# Fitting an antibody to the helices of a chemotaxis protein

Let's start with the surface our antibody covers: a largely helical face of a methyl-accepting chemotaxis protein from Pseudomonas, where charged and amide side chains lie beside small hydrophobic patches.

The target sequence: MTSANAVHITQIASLLRSLRDAVNELEQFELAHVKHLTGDQTVDSRQSLSQCFANFQNSITDMGNGLASVAVATGEVSEL

The starting antibody Fv: VH: QVQLQESGPGLVKPSETLSLTCTVSGFSMTSNDLHWVRQAPGKGLEWLGVIFGGGSTQYNTPFTSRLTISVDTSKNQFSLKLSSVTAADTAVYYCARQPNFELAHWGQGTLVTVSS VL: EIVLTQSPDFQSVTPKEKVTITCRASQSVILALHWYQQKPDQSPKLLIKHAKALESGIPSRFSGSGSGTDFTLTINSLEAEDAATYYCQQQKGARLTFGQGTKLEIK

Backbone model:
Amino acid sequence: MTSANAVHITQIASLLRSLRDAVNELEQFELAHVKHLTGDQTVDSRQSLSQCFANFQNSITDMGNGLASVAVATGEVSEL
Amino acid sequence: QVQLQESGPGLVKPSETLSLTCTVSGFSMTSNDLHWVRQAPGKGLEWLGVIFGGGSTQYNTPFTSRLTISVDTSKNQFSLKLSSVTAADTAVYYCARQPNFELAHWGQGTLVTVSS
Amino acid sequence: EIVLTQSPDFQSVTPKEKVTITCRASQSVILALHWYQQKPDQSPKLLIKHAKALESGIPSRFSGSGSGTDFTLTINSLEAEDAATYYCQQQKGARLTFGQGTKLEIK
Repeated sequence: MTSANAVHITQIASLLRSLRDAVNELEQFELAHVKHLTGDQTVDSRQSLSQCFANFQNSITDMGNGLASVAVATGEVSEL
Repeated sequence: QVQLQESGPGLVKPSETLSLTCTVSGFSMTSNDLHWVRQAPGKGLEWLGVIFGGGSTQYNTPFTSRLTISVDTSKNQFSLKLSSVTAADTAVYYCARQPNFELAHWGQGTLVTVSS
Repeated sequence: EIVLTQSPDFQSVTPKEKVTITCRASQSVILALHWYQQKPDQSPKLLIKHAKALESGIPSRFSGSGSGTDFTLTINSLEAEDAATYYCQQQKGARLTFGQGTKLEIK
């Protein structure tokens, strides 16, 4: 019998991958938009924006590690 | 078929910029985290940094002032530039793919020697 | 920064023996700890992910254990082909660090 844990681990893993992809797409769009700006503010804005997206990625990785801990505890690591 | 292959000059003069390219195939660069790792001769693995699918980066602290990682999705390539090199930067350089939470796929590595 | 310290740095081993390699993290990484094997002139190969899960295609004589700060890689019946250097690696967040490596040689 497949456990409810396996179903939810699979769902969360899929949501995290979707979140990562959406963050990556948003960054590509915003980075292209910033390239059309001129002046010294353009450099500062790119650096600030890049740090925000890096922070998003750090958070996604932390959530993935939490999910992996659950998967290990339940024997469901293959579902990641 | 997932593949990563490093390329670039094998010899770089001190104080110049080391520049390497990793050509990838078999996966979407925008859905993966892509890493550079190096290994000095006879030494251990040293993580340099990561570029995320959207273009943001995280660099290992000692390299924040000298390292740039960038991506060119139209060429299926991501690149490393390390400025102001010294003999201490002599190493085998690896590119690696992180599809989820582990470095599952590695290039074969390329030796870069920093010498006059 | 999270520092990983492996022990031992080097071990000369006899085939069929059980080999234990340890990795200690300077702060808890929970289960975000992975093990790699590197043979001479080759790139690293993932062995164990998330401290305990065997990567596909890796022989069952390899196992991982531990959580938090103390981790162990075990080779239960060493084969000659297992002569290599072994690295632990953590990824709490997006930043990675590697242990210094443990070199196993055949006696």

The prefixes H: and L: mark the binder's heavy and light chains, target residues have no prefix, and numbering is sequential along each chain. A script makes each variant from the best design so far. All structures and binding effects here are computer predictions, not bench measurements.

## 1. L:H50M + L:G93Y

We begin in the light chain, where L:H50 rests against A68 and V72 and L:G93 makes a backbone hydrogen bond to D62. The modelled interface deteriorates. No reliable pose emerges to tell us why, and we keep the starting design.

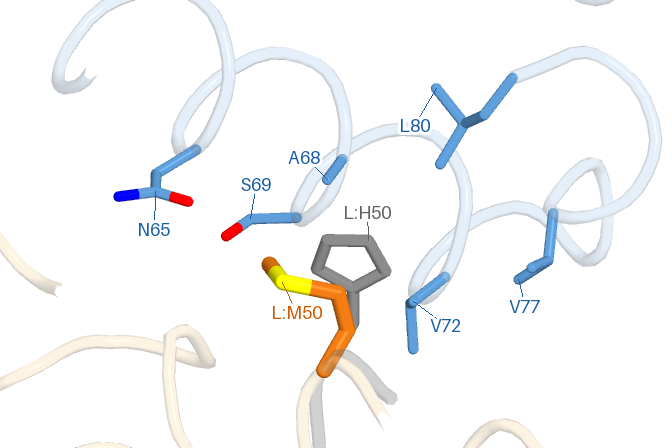
L:H50M, with the old side chain gray, the new one orange, and target residues including A68 and V72 blue. These views use one predicted model apiece and draw its polar contacts as dashes; a bond that most other predictions lack is treated as absent in the text.

## 2. H:G53H + H:G54D + L:G93V

H:G53 grazes N24 and Q28, while H:G54 and L:G93 make backbone hydrogen bonds to N24 and D62, respectively. Replacing all three, we see the modelled interface deteriorate sharply. The pose is uncertain, though an aspartate near E27 might be repelled.

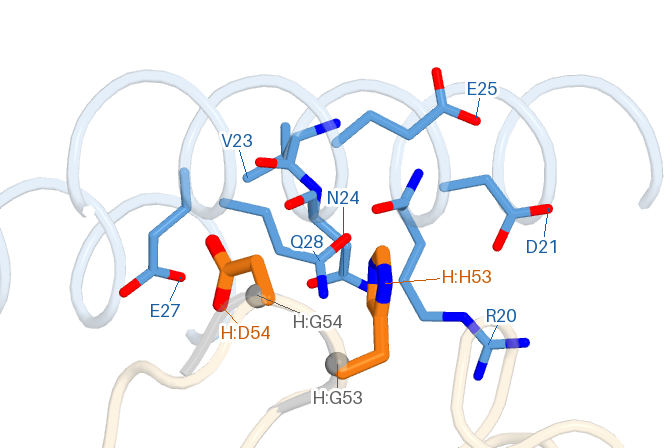
H:G53H and H:G54D, overlaid on the earlier pose near N24, E27 and Q28.

## 3. H:S56V + H:Q58F

H:S56 hydrogen-bonds to E27 through backbone and side chain, and H:Q58 leans on A54. Here the modelled interface deteriorates. The new contacts are unclear, but valine lacks serine's hydroxyl, which may matter to E27.

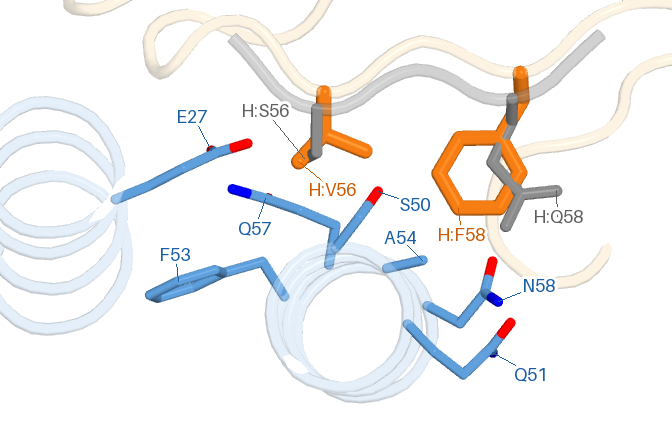
H:S56V and H:Q58F beside E27, F53 and A54.

## 4. H:G53K + L:I30E

Both original residues make only glancing contact, H:G53 with N24 and Q28, and L:I30 with S69. With charges in their place, the modelled interface deteriorates. Without a dependable pose, the cause stays open.

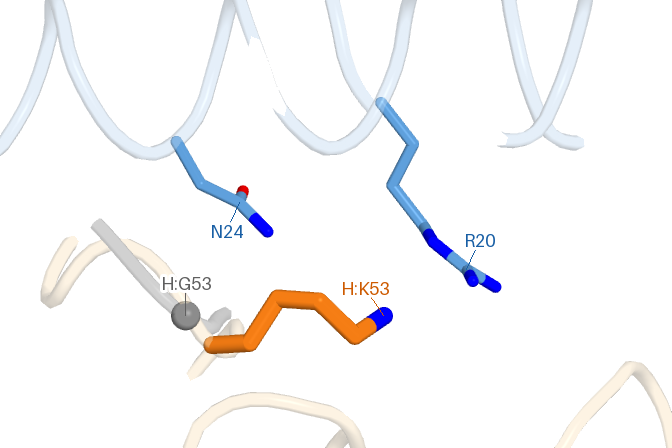
H:G53K with R20 and N24.

## 5. H:G54S + H:S56T

Now consider the hydrogen bonds from H:G54 to N24 and from H:S56 to E27. When both residues grow a little, the modelled interface deteriorates. The binder cannot be placed reliably, but retaining a hydroxyl at H:56 does not seem to protect this pair.

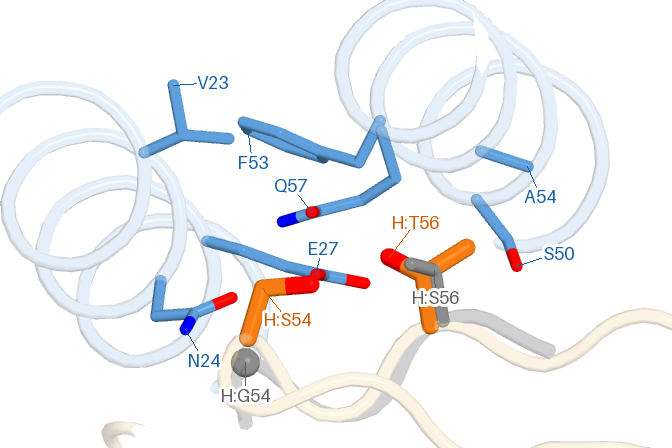
H:G54S and H:S56T, overlaid on the earlier pose near N24 and E27.

## 6. H:G54E + L:A53G

H:G54 has its backbone bond to N24, and L:A53 touches V77. The modelled interface deteriorates severely, leaving no trustworthy pose. Another acid near E27 is one suspect, and the missing alanine methyl is another.

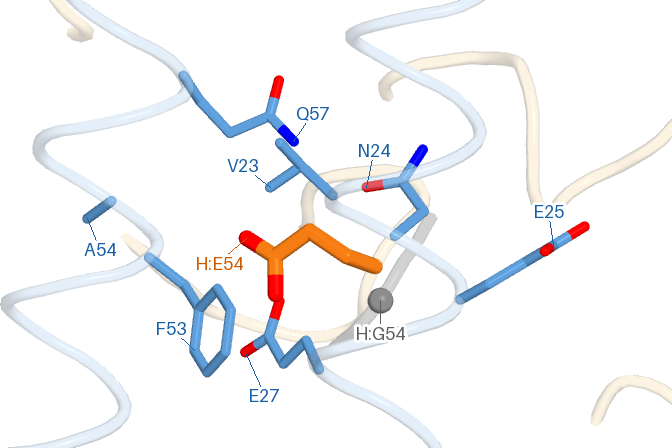
H:G54E, overlaid on the earlier pose near N24, E25 and E27.

## 7. H:G54Y + L:H50M

We return to H:G54, bonded to N24, and L:H50, against A68 and V72. The modelled interface holds about level. In a shifted pose, tyrosine lies along D21, N24, E25 and Q28, and methionine covers A68, S69 and V72. These contacts may merely compensate for the rearrangement, and the starting design stays.

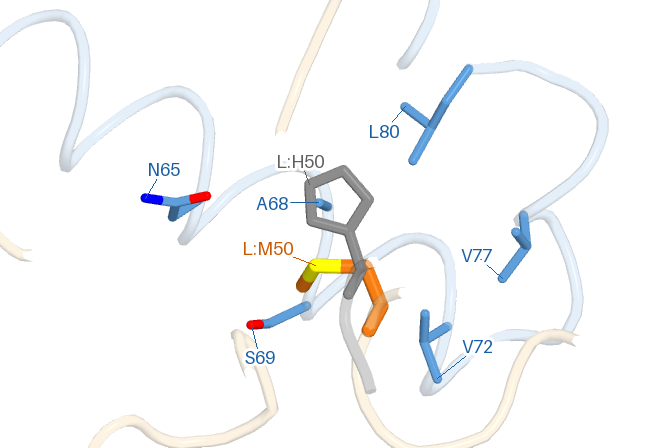
L:H50M among A68, S69 and V72.

## 8. H:F52W + H:Q98N

H:F52 sits against Q57, while H:Q98 just brushes R20. The modelled interface improves greatly. Tryptophan spans A54 and Q57, whereas asparagine still only brushes R20. Elsewhere, H:G53 gains a backbone bond to Q28 and H:F101 reaches L16. The broader ring plausibly covers the helix better, although the changes are not separated. We carry both forward.

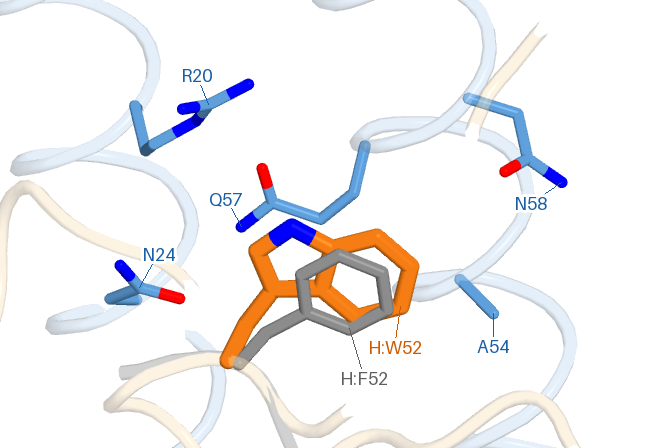
H:F52W beside A54, Q57 and N58.

## 9. H:T57L + H:F101G

H:T57 skims S50 and A54, and H:F101 presses on L16 and G64. Against the best design so far, the modelled interface deteriorates. Leucine finds no lasting partner, glycine only grazes N65, and the salt bridge from H:D33 to R20 disappears. Removing the ring probably leaves a hydrophobic patch uncovered.

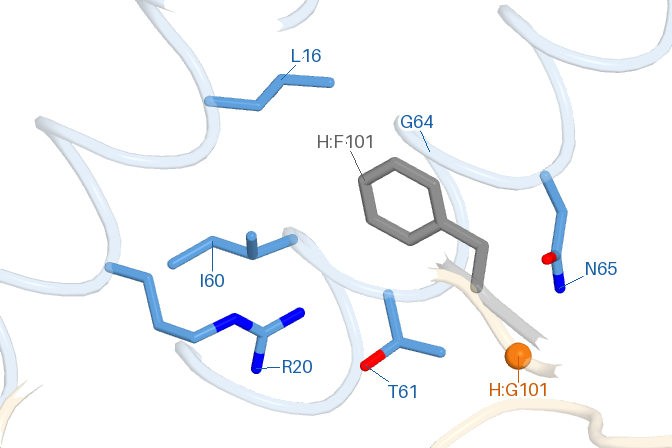
H:F101G with L16, G64 and N65.

## 10. H:W52F + L:K52S

H:W52 covers A54 and Q57, and L:K52 lies against V72. This pair makes the modelled interface deteriorate. Phenylalanine keeps only Q57, serine hardly reaches V72, and H:D33 again loses its salt bridge. That fits a preference for tryptophan, though the light-chain change may contribute.

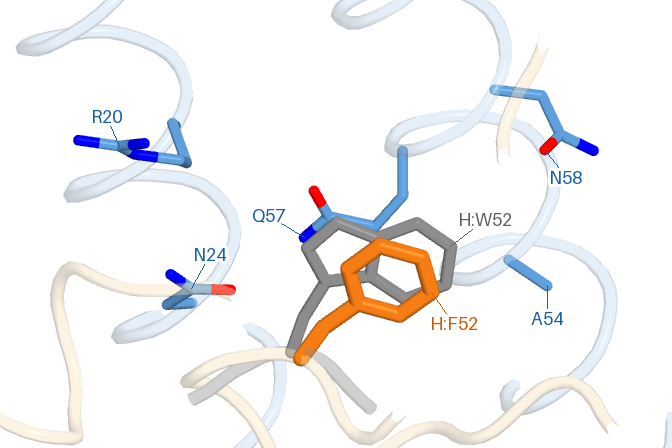
H:W52F beside A54 and Q57.

## 11. H:S31D + H:L103R

H:S31 makes a backbone hydrogen bond to D21, and H:L103 has no consistent target contact. The modelled interface improves, so both changes stay. Yet aspartate sits near the like-charged D21, and arginine finds no steady partner. H:D33 gains a hydrogen bond to T61 and H:W52 reaches N58, while L:Q91 loses contacts. None of this clearly explains the gain.

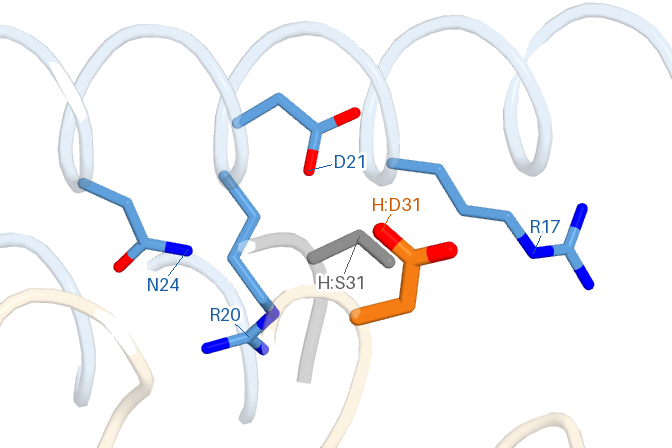
H:S31D near R17, R20 and D21.

## 12. H:G54S + L:L31N

At this point H:G54 makes backbone bonds to N24 and Q28, and L:L31 rests on S69. The modelled interface deteriorates steeply. Serine hydrogen-bonds to N24 and E27, and asparagine to S69, but H:D33 lets go of T61 and H:W52 of A54. Perhaps the new polar contacts cannot repay those losses and the cost of shedding water.

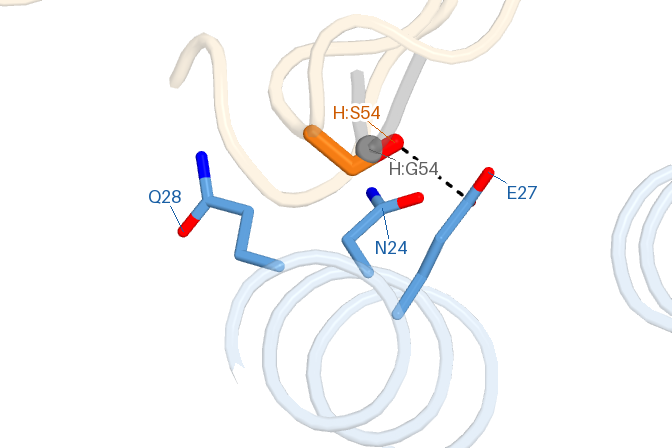
H:G54S with N24, E27 and Q28.

## 13. H:T30S + H:N100I + H:A104L

H:T30 has a backbone bond to N24, H:N100 hydrogen-bonds to N65, and H:A104 makes no stable contact. With these three changes, the modelled interface improves. Serine keeps the N24 bond, leucine stays unengaged, and isoleucine settles against L16, R17 and R20, while H:F101 gains I9 and A71. Isoleucine probably suits L16 and the arginines' hydrocarbon stems, but its share is not isolated. All three go forward.

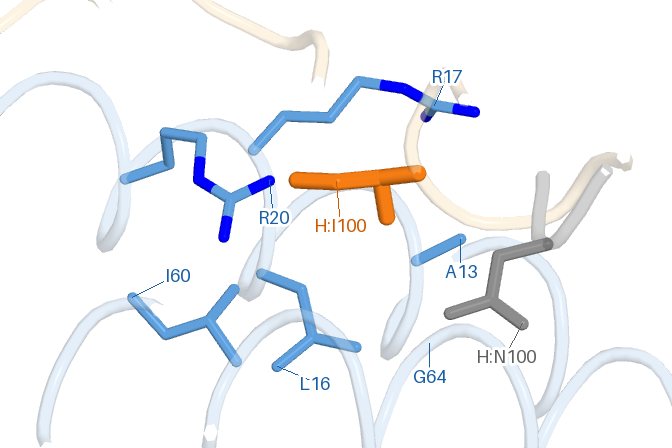
H:N100I near L16, R17 and R20, with the old binder overlaid on the new pose.

## 14. H:N32E + H:G54Y + H:Q58V

H:N32 lightly touches R20, H:G54 bonds to N24, and H:Q58 leans on N58. The modelled interface is essentially unchanged, so nothing is adopted. Tyrosine covers N24, E27 and Q28, glutamate has no steady partner, and valine skims A54. H:I100 loses its packing, which may offset any gains.

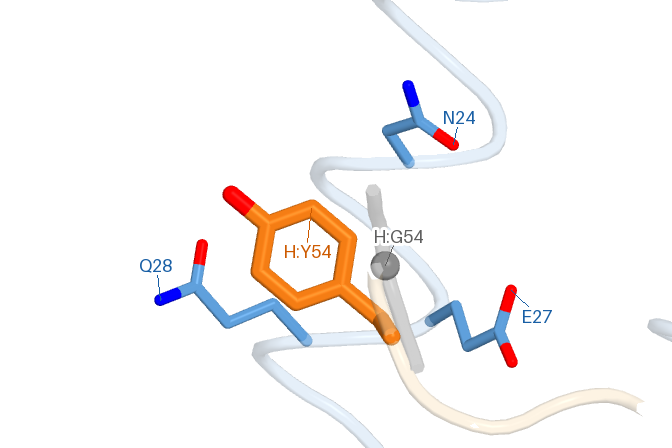
H:G54Y against N24, E27 and Q28.

## 15. H:S30G + H:G54A + H:N98Y

H:S30 and H:G54 both make backbone bonds to N24, and H:N98 hydrogen-bonds to N65. We see little difference in the modelled interface. Glycine preserves its bond, alanine meets N24, E27 and Q28, and tyrosine still bonds to N65 while touching T61. These look like even trades, and the best design so far stands.

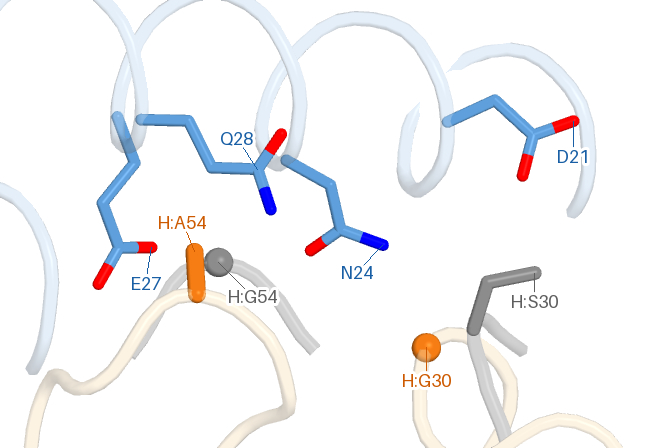
H:S30G and H:G54A around D21, N24 and Q28.

## 16. H:S30R + H:D33N + L:G93P

H:S30 bonds to N24, H:D33 pairs with R20 and bonds to T61, and L:G93 grazes N58, T61, D62 and N65. The modelled interface deteriorates. Arginine adds a salt bridge to E25, proline makes only faint contact, and asparagine hydrogen-bonds to R20 and T61. Losing the charge opposite R20 is a plausible cause.

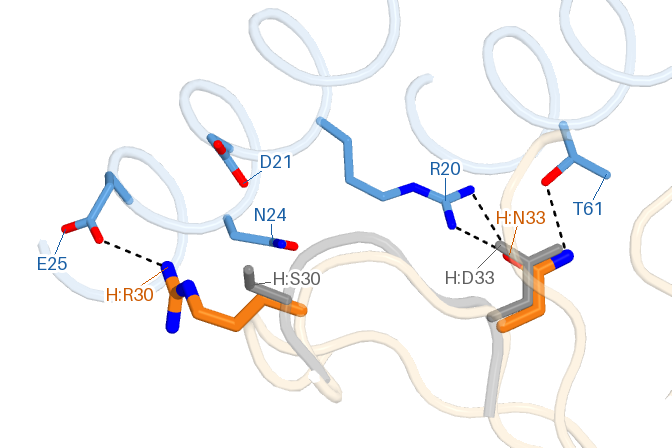
H:S30R and H:D33N with R20, E25 and T61.

## 17. H:D33Y + H:S56M

H:D33 holds R20 and T61, while H:S56 bonds to E27 and nestles against F53 and A54. The modelled interface deteriorates dramatically. No pose is reliable, but the variant removes both a charge and a hydroxyl, probably costing two polar anchors.

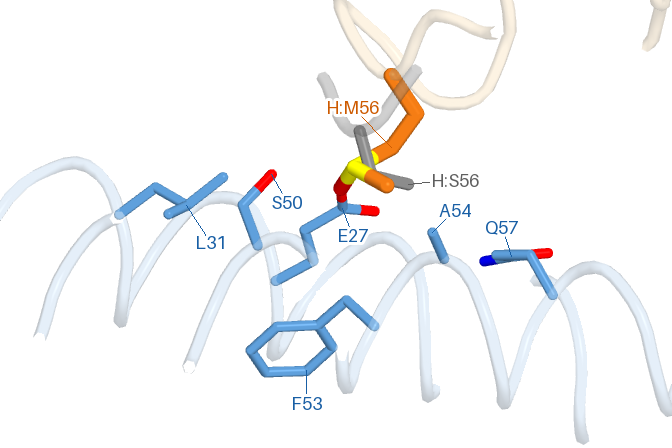
H:S56M near E27, F53 and A54.

## What this target wants

Variant 13 is the overall best, with a confidently predicted interface greatly improved over the start. It carries H:T30S + H:S31D + H:F52W + H:Q98N + H:N100I + H:L103R + H:A104L.

Its sequence: VH: QVQLQESGPGLVKPSETLSLTCTVSGFSMSDNDLHWVRQAPGKGLEWLGVIWGGGSTQYNTPFTSRLTISVDTSKNQFSLKLSSVTAADTAVYYCARNPIFERLHWGQGTLVTVSS VL: EIVLTQSPDFQSVTPKEKVTITCRASQSVILALHWYQQKPDQSPKLLIKHAKALESGIPSRFSGSGSGTDFTLTINSLEAEDAATYYCQQQKGARLTFGQGTKLEIK

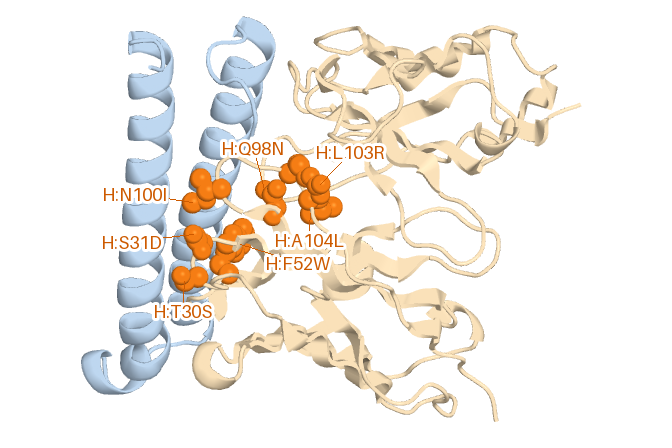
The final complex, with the target pale blue, the binder pale orange and the changed side chains as orange spheres.

So what do we take away? The predictions favor a broad aromatic at H:52 over A54, Q57 and N58, a branched hydrophobe at H:100 against L16, R17 and R20, and a ring at H:101 in the patch around I9, A13, L67 and A71.

Around that packing, they favor matched polar partners: aspartate at H:33 for R20 and T61, serine at H:56 for E27, and a hydrogen-bonding side chain at H:98 for N65. In the light chain, L:L31 and L:H50 cover the region around S69, and L:K92 pairs with D62.

The predictions argue against stripping the H:101 ring, neutralizing H:D33, enlarging H:S56, or replacing H:G53 or L:G93. At H:54, glycine serves well and alanine or tyrosine appears tolerated, whereas every variant with an acid or serine there fares worse. Because the changes always come in groups, each of these preferences remains an inference.